Q: What is the starting design, and how does it sit on its target?

A: It is a nanobody against a DUF2007 domain-containing protein from Actinomycetota. All structures and effects here are predictions, with no binding measurements behind them.

Target: MSGTGPDLTVLEVVPTEAEAELICSLLQDAGIPAMQRQTTMGGGAADGFPAGGPREILVRAEQLSRARETLERQQRGAG

Starting nanobody: QVQLQESGGGLVQPGGSLRLSCAASGFTFSSNGMRWYRQAPGEEREFVAFIFSYIPLTNYADSVKGRFTISRDNGKNTLYLQMNSLKPEDTAVYFCVAWDPEYGFSWGQGTQVTVSS

A model of the two together, with the target as the first chain:
Amino acid sequence: MSGTGPDLTVLEVVPTEAEAELICSLLQDAGIPAMQRQTTMGGGAADGFPAGGPREILVRAEQLSRARETLERQQRGAG
Amino acid sequence: QVQLQESGGGLVQPGGSLRLSCAASGFTFSSNGMRWYRQAPGEEREFVAFIFSYIPLTNYADSVKGRFTISRDNGKNTLYLQMNSLKPEDTAVYFCVAWDPEYGFSWGQGTQVTVSS
């Protein structure tokens, strides 16, 4: 997915804004810039996603591995 | 290439239970969220459940909350859907769906669940 620029990549697609806000907040708290945006669908606009649609979570491509590692650490810390 | 194979569907009476499985390969299963969708005849695909990869984050469609439980076993590359208290309106083909940054969304072939007296 190359939605906003050549250096951004989609970390994950989540079903609602609430999941996206949580994940973005965790990444931002760790100093990793993250953004979310509504996608036309999880693979296209006709796939029957809930109203408000699925959300892409985007990070810089160079930080994808760090973002994943950060979320993995949160799993151990958050229980 | 991504491969997703659902199993565990069948015919069940209202109030009954089924457990669906999805065997996954061809991508890094443990690093990606997984989903179940369903489609009844003549209807659009409907989101059922989501489970994230890294933290214990799940989400369910309102129509299945409290009855269905999504889970995963990263050691076996397998996604599950435990379906309890099944209703006729749960009748559908159930699809395992994966997201991966390299491949995008990939869909399994589906497994039929029929809830009928």

Numbering is sequential along each chain, with no antibody scheme. The binder's CDR2 lies against the target's helices, while G33 and R35 in CDR1 bond to E12 on a target strand. In CDR3, W99 and F105 cover that strand and a glycine-rich loop.

Q: What does L57Y do in CDR2?

A: It is expected to hurt. The binder's L57 rests against the target's E19, and with tyrosine no reliable pose emerges. The rigid ring may be too bulky beside this helix.

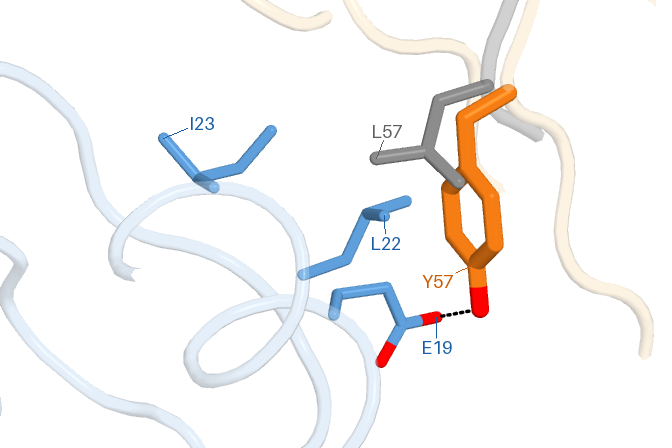
L57Y near target E19, L22 and I23, with the old side chain gray, the new one orange and target residues blue. Throughout, dashed lines are the polar contacts of just the one model drawn; a bond that most other predictions lack is treated as absent in the text.

Q: And Y54F, in the same loop?

A: The modelled interface improves, and this mutant becomes the parent sequence. Y54 lies against the target's R68, L71 and E72; F54 trades E72 for L11, a nonpolar neighbour that plausibly suits a ring without a hydroxyl. The pose shifts, and the binder's S53 gains a hydrogen bond to E12 while R35 loses its salt bridge there.

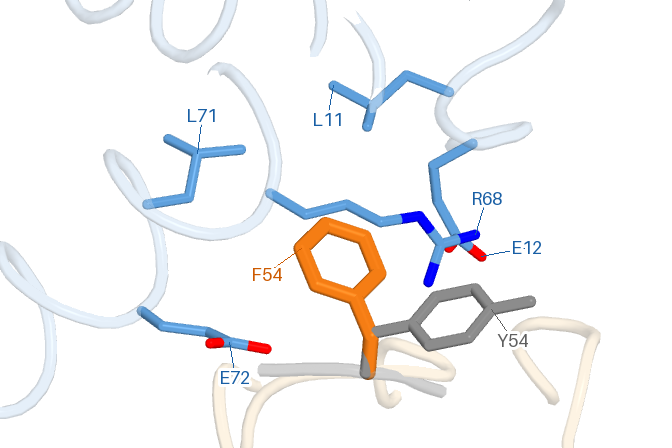
Y54F with target L11, R68, L71 and E72, the old binder overlaid on the new pose.

Q: What about F50I in CDR2, with G104D and F105G in CDR3?

A: This mutant is expected to be a much weaker binder, and it has no dependable pose. In the parent sequence, F50 covers the target from E12 to P15, F105 meets V13 and the glycine-rich loop, and G104 grazes M41. Losing both rings probably removes substantial packing, though the added charge could contribute.

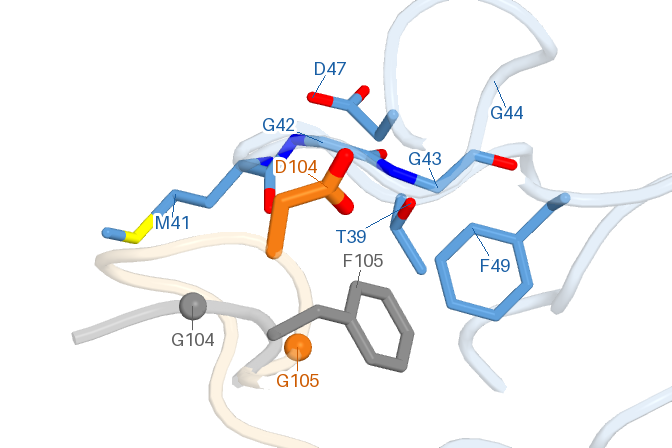
F105G and G104D on the earlier pose, near target M41, G42, G43 and F49.

Q: How do N32R, S53I and Y103F fare, one in each CDR?

A: The modelled interface deteriorates sharply, leaving placement uncertain. The binder's N32 and Y103 only brush the target's E12 and M41, respectively. Isoleucine cannot make S53's side-chain hydrogen bond to E12, and the larger residues may crowd the site.

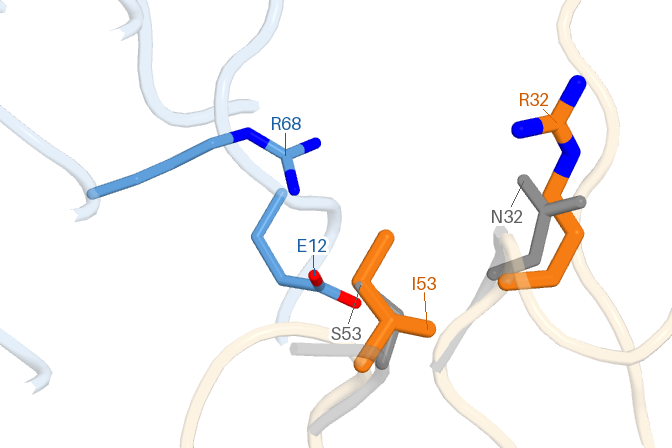
S53I and N32R on the earlier pose, with target E12 and R68.

Q: What happens with S53A in CDR2 and W99Y in CDR3?

A: The pair is expected to help and is carried forward. A53 gives up the E12 bond and just grazes the target's Q75. Where W99 touched V13, Y99 lies along V10 through V13 and hydrogen-bonds to V10's backbone, a natural partner for a hydroxyl. The pose shifts, restoring R35's salt bridge and pairing framework F47's backbone with the target's D47. Neither mutation can be credited alone.

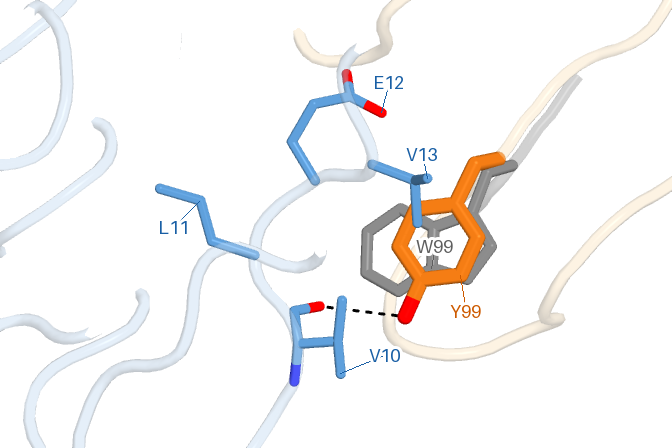
W99Y along target V10 to V13, the old binder overlaid on the new pose.

Q: Does P101A in CDR3 change anything?

A: Predicted binding is about the same, so the parent sequence stays. Proline nestles against the target's L11, L64 and R68, whereas alanine only skims the area. That packing apparently matters little.

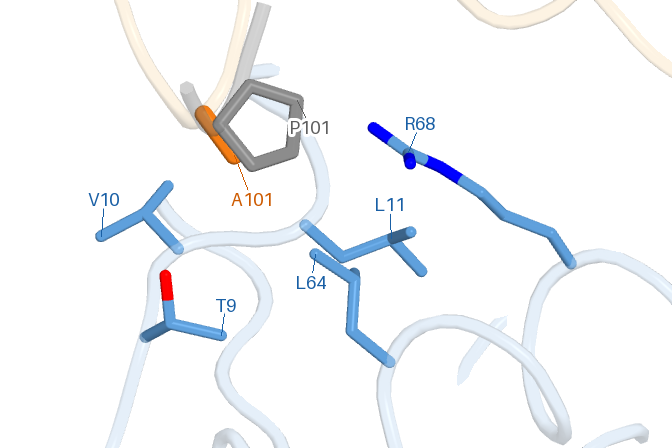
P101A beside target L11, L64 and R68.

Q: What about S31D and N32S in CDR1, with N59S in CDR2?

A: This mutant is expected to be a stronger binder and becomes the parent sequence. D31 turns a glancing contact with the target's R68 into a salt bridge, although it also approaches the like-charged E72. S32 remains peripheral, and S59 keeps the hydrogen bond to E19 while releasing P15. Framework W107 gains a bond to the target's G43 backbone. The charge pairing is a plausible contributor, but it is not isolated.

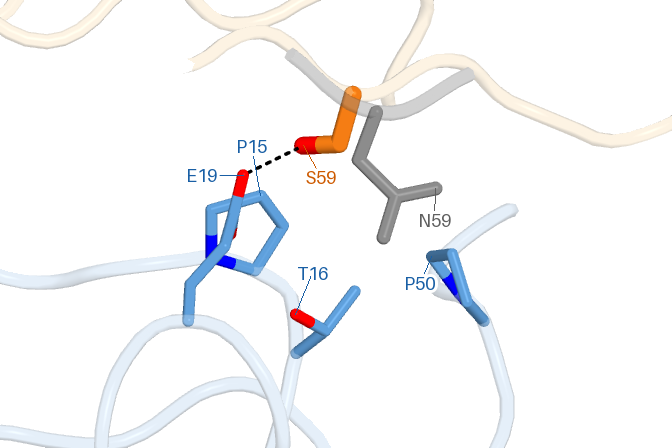
N59S near target P15, T16, E19 and P50.

Q: And L57R in CDR2 with F105H in CDR3?

A: They are expected to hurt badly, and no convincing pose is found. L57 now lies against the target's E19, L22 and I23, and F105 against V13, G42 and G43. Both replacements are more polar, which probably suits these largely nonpolar contacts poorly.

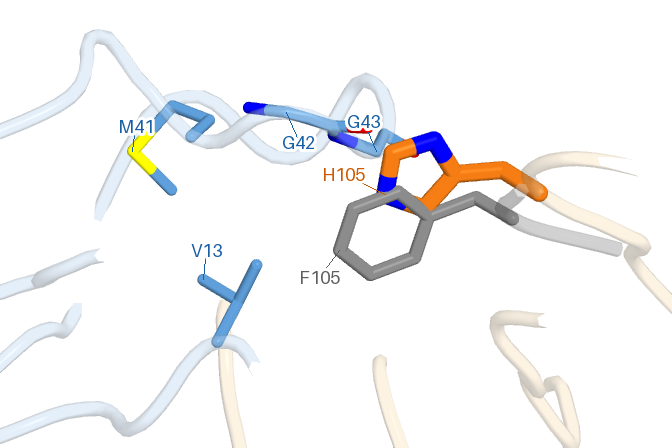
F105H on the earlier pose, with target V13, M41, G42 and G43.

Q: How do F54P and I55L in CDR2 work with Y99F in CDR3?

A: The modelled interface deteriorates greatly. P54 loses the target's R68, and L55 moves from Q75 to L26, L71 and Q74. F99 still lies on the strand but lacks the hydroxyl that bonds to V10. That loss, or proline's constraint on CDR2, may outweigh leucine's new packing.

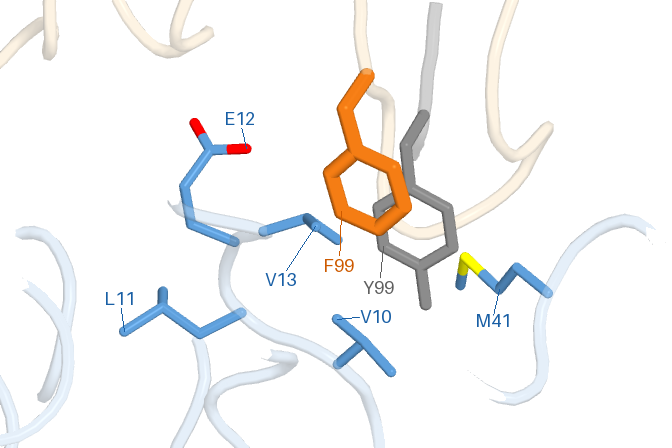
Y99F beside target V10, L11, E12 and V13.

Q: What follows from F52H and S59R, both in CDR2?

A: A far weaker binder is expected. F52 spans the target's E12, I23 and L71, but the smaller, more polar histidine holds no lasting contact. R59 leans on I23 instead of bonding to E19, despite its complementary charge. The pose shifts, and the binder's G33 and F47 lose their backbone bonds.

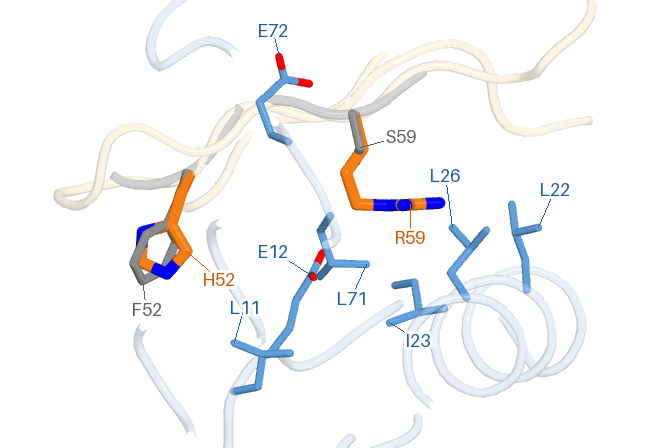
S59R and F52H near target E12, I23 and L71, the old binder overlaid on the new pose.

Q: What do G33S and R35I do in CDR1?

A: They are expected to hurt severely. S33 still hydrogen-bonds to the target's E12, but I35 merely rests on P15, unable to reproduce arginine's salt bridge to E12 or its bond to V13's backbone. The binder shifts, and its F47 loses hold of the target's D47 to F49.

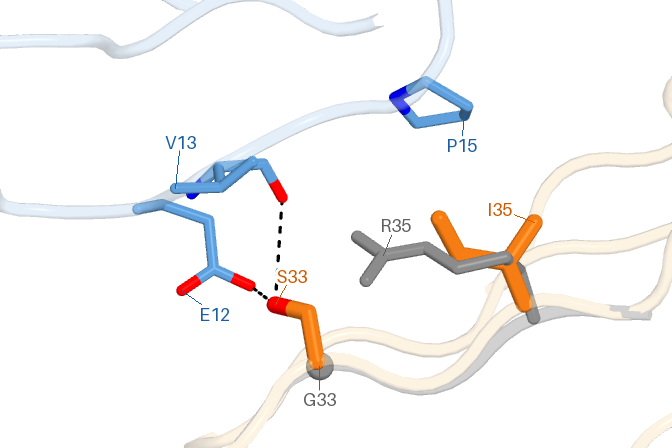
R35I and G33S with target E12, V13 and P15, the old binder overlaid on the new pose.

Q: And F52Y, F54V and L57Y together in CDR2?

A: The modelled interface deteriorates markedly. Y52 trades the target's L71 for V14, V54 loses E72, and Y57 keeps E19 but leaves L22 and I23. In the shifted pose, G33 and R35 lose their bonds to E12. L57Y, already unfavorable alone, is a reasonable suspect.

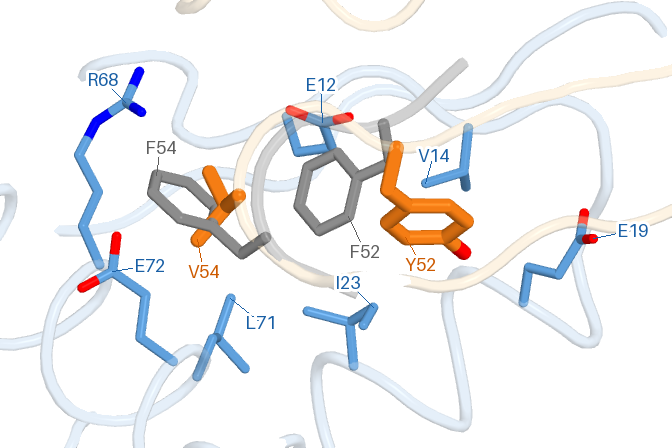
F52Y and F54V near target E12, V14, I23, R68 and L71.

Q: What about D31P, F52Y and P101G, one in each CDR?

A: This mutant is expected to be a much weaker binder, with no settled pose. Proline cannot make D31's salt bridge to the target's R68, tyrosine brings a hydroxyl toward I23 and L71, and glycine removes the side chain that met L11 and L64. Their separate effects are unknown.

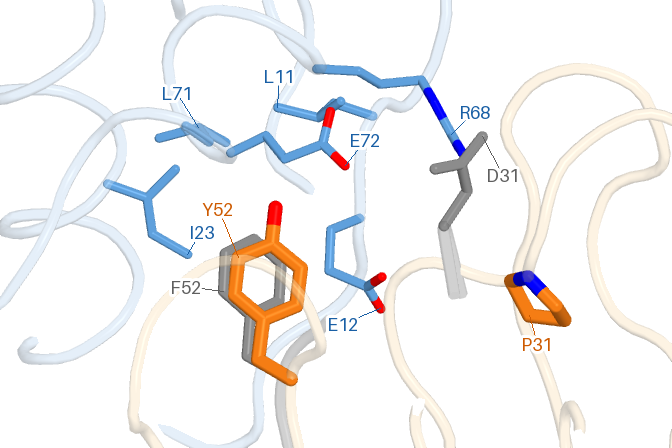
F52Y and D31P near target E12, I23, R68 and L71.

Q: How do F52W and L57V fare in CDR2?

A: The modelled interface holds roughly level, and the parent sequence is retained. W52 keeps phenylalanine's partners and adds the target's L11 and V14, while V57 leaves E19, L22 and I23 for Q75. The pose shifts, costing G33 and R35 their bonds to E12, though A53's backbone gains one. The broader ring may offset the losses.

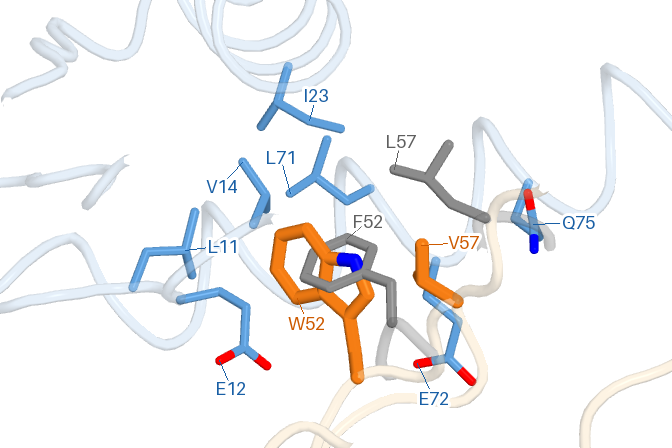
F52W and L57V with target L11, V14, I23, L71 and Q75.

Q: What about F54M in CDR2 with Y99A in CDR3?

A: The pair is expected to hurt greatly, and no trustworthy pose remains. Flexible methionine replaces the ring against the target's R68, L71 and E72. Alanine is too short to reproduce Y99's packing and hydrogen bond along the strand.

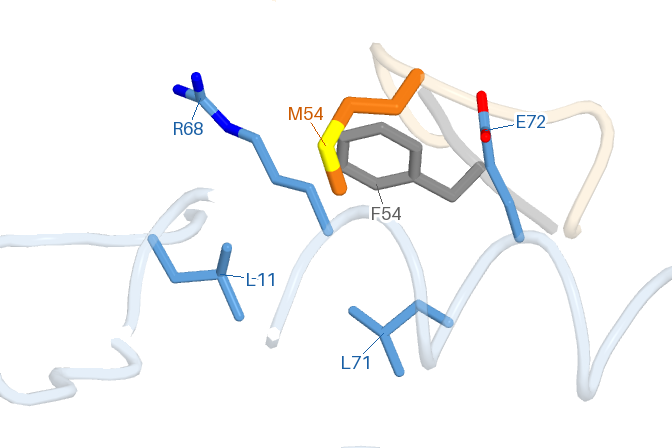
F54M beside target L11, R68, L71 and E72.

Q: And L57Y with S59N in CDR2?

A: A much weaker binder is expected, with its placement unresolved. L57 packs against the target's E19, L22 and I23, and S59 bonds to E19. Asparagine made that bond in earlier designs, so tyrosine seems the likelier cause.

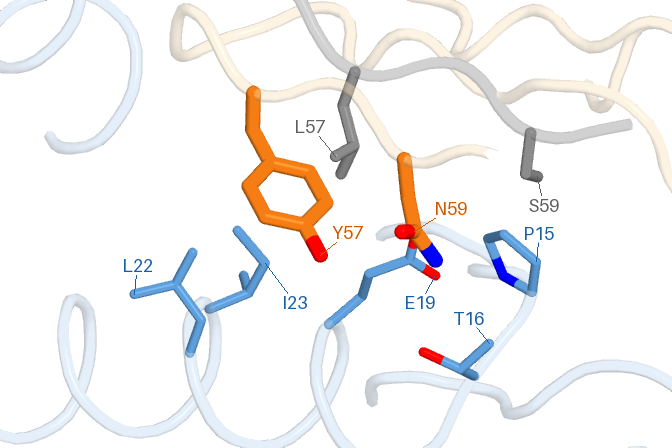
L57Y and S59N near target P15, E19, L22 and I23.

Q: Which design is best overall?

A: The one carrying S31D, N32S, S53A, Y54F, N59S and W99Y. It is expected to be a far stronger binder than the start, with moderate confidence in its modelled interface.

Final nanobody: QVQLQESGGGLVQPGGSLRLSCAASGFTFSDSGMRWYRQAPGEEREFVAFIFAFIPLTSYADSVKGRFTISRDNGKNTLYLQMNSLKPEDTAVYFCVAYDPEYGFSWGQGTQVTVSS

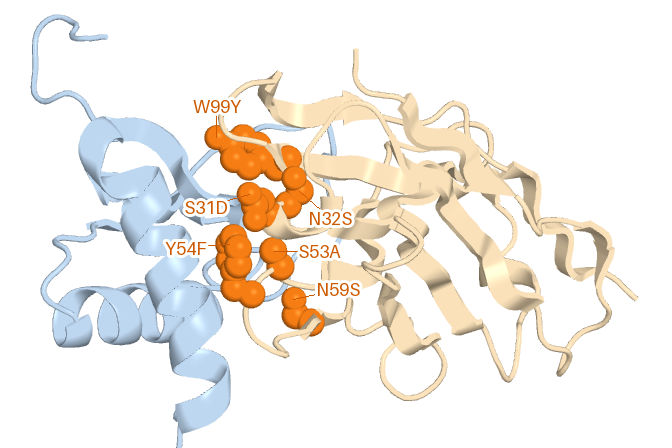
The final complex, with the target pale blue, the binder pale orange and side chains that differ from the start as orange spheres.

Q: What does this target want from a binder?

A: The predictions favor nonpolar rings at binder positions 50, 52, 54 and 105, covering the target's strand, helices and glycine-rich loop, with leucine at 57 against L22 and I23. Around that packing, they favor Y99 bonding to V10's backbone, G33 and R35 facing E12, an acid at 31 facing R68, and a small hydrogen-bond donor at 59 for E19. Framework F47 and W107 also hold the loop.

Alanine at 101 is tolerated, as is W52 paired with V57. The predictions disfavor tyrosine at 57 and combinations that remove the key rings or make them more polar, though most of that evidence comes from mutations made together.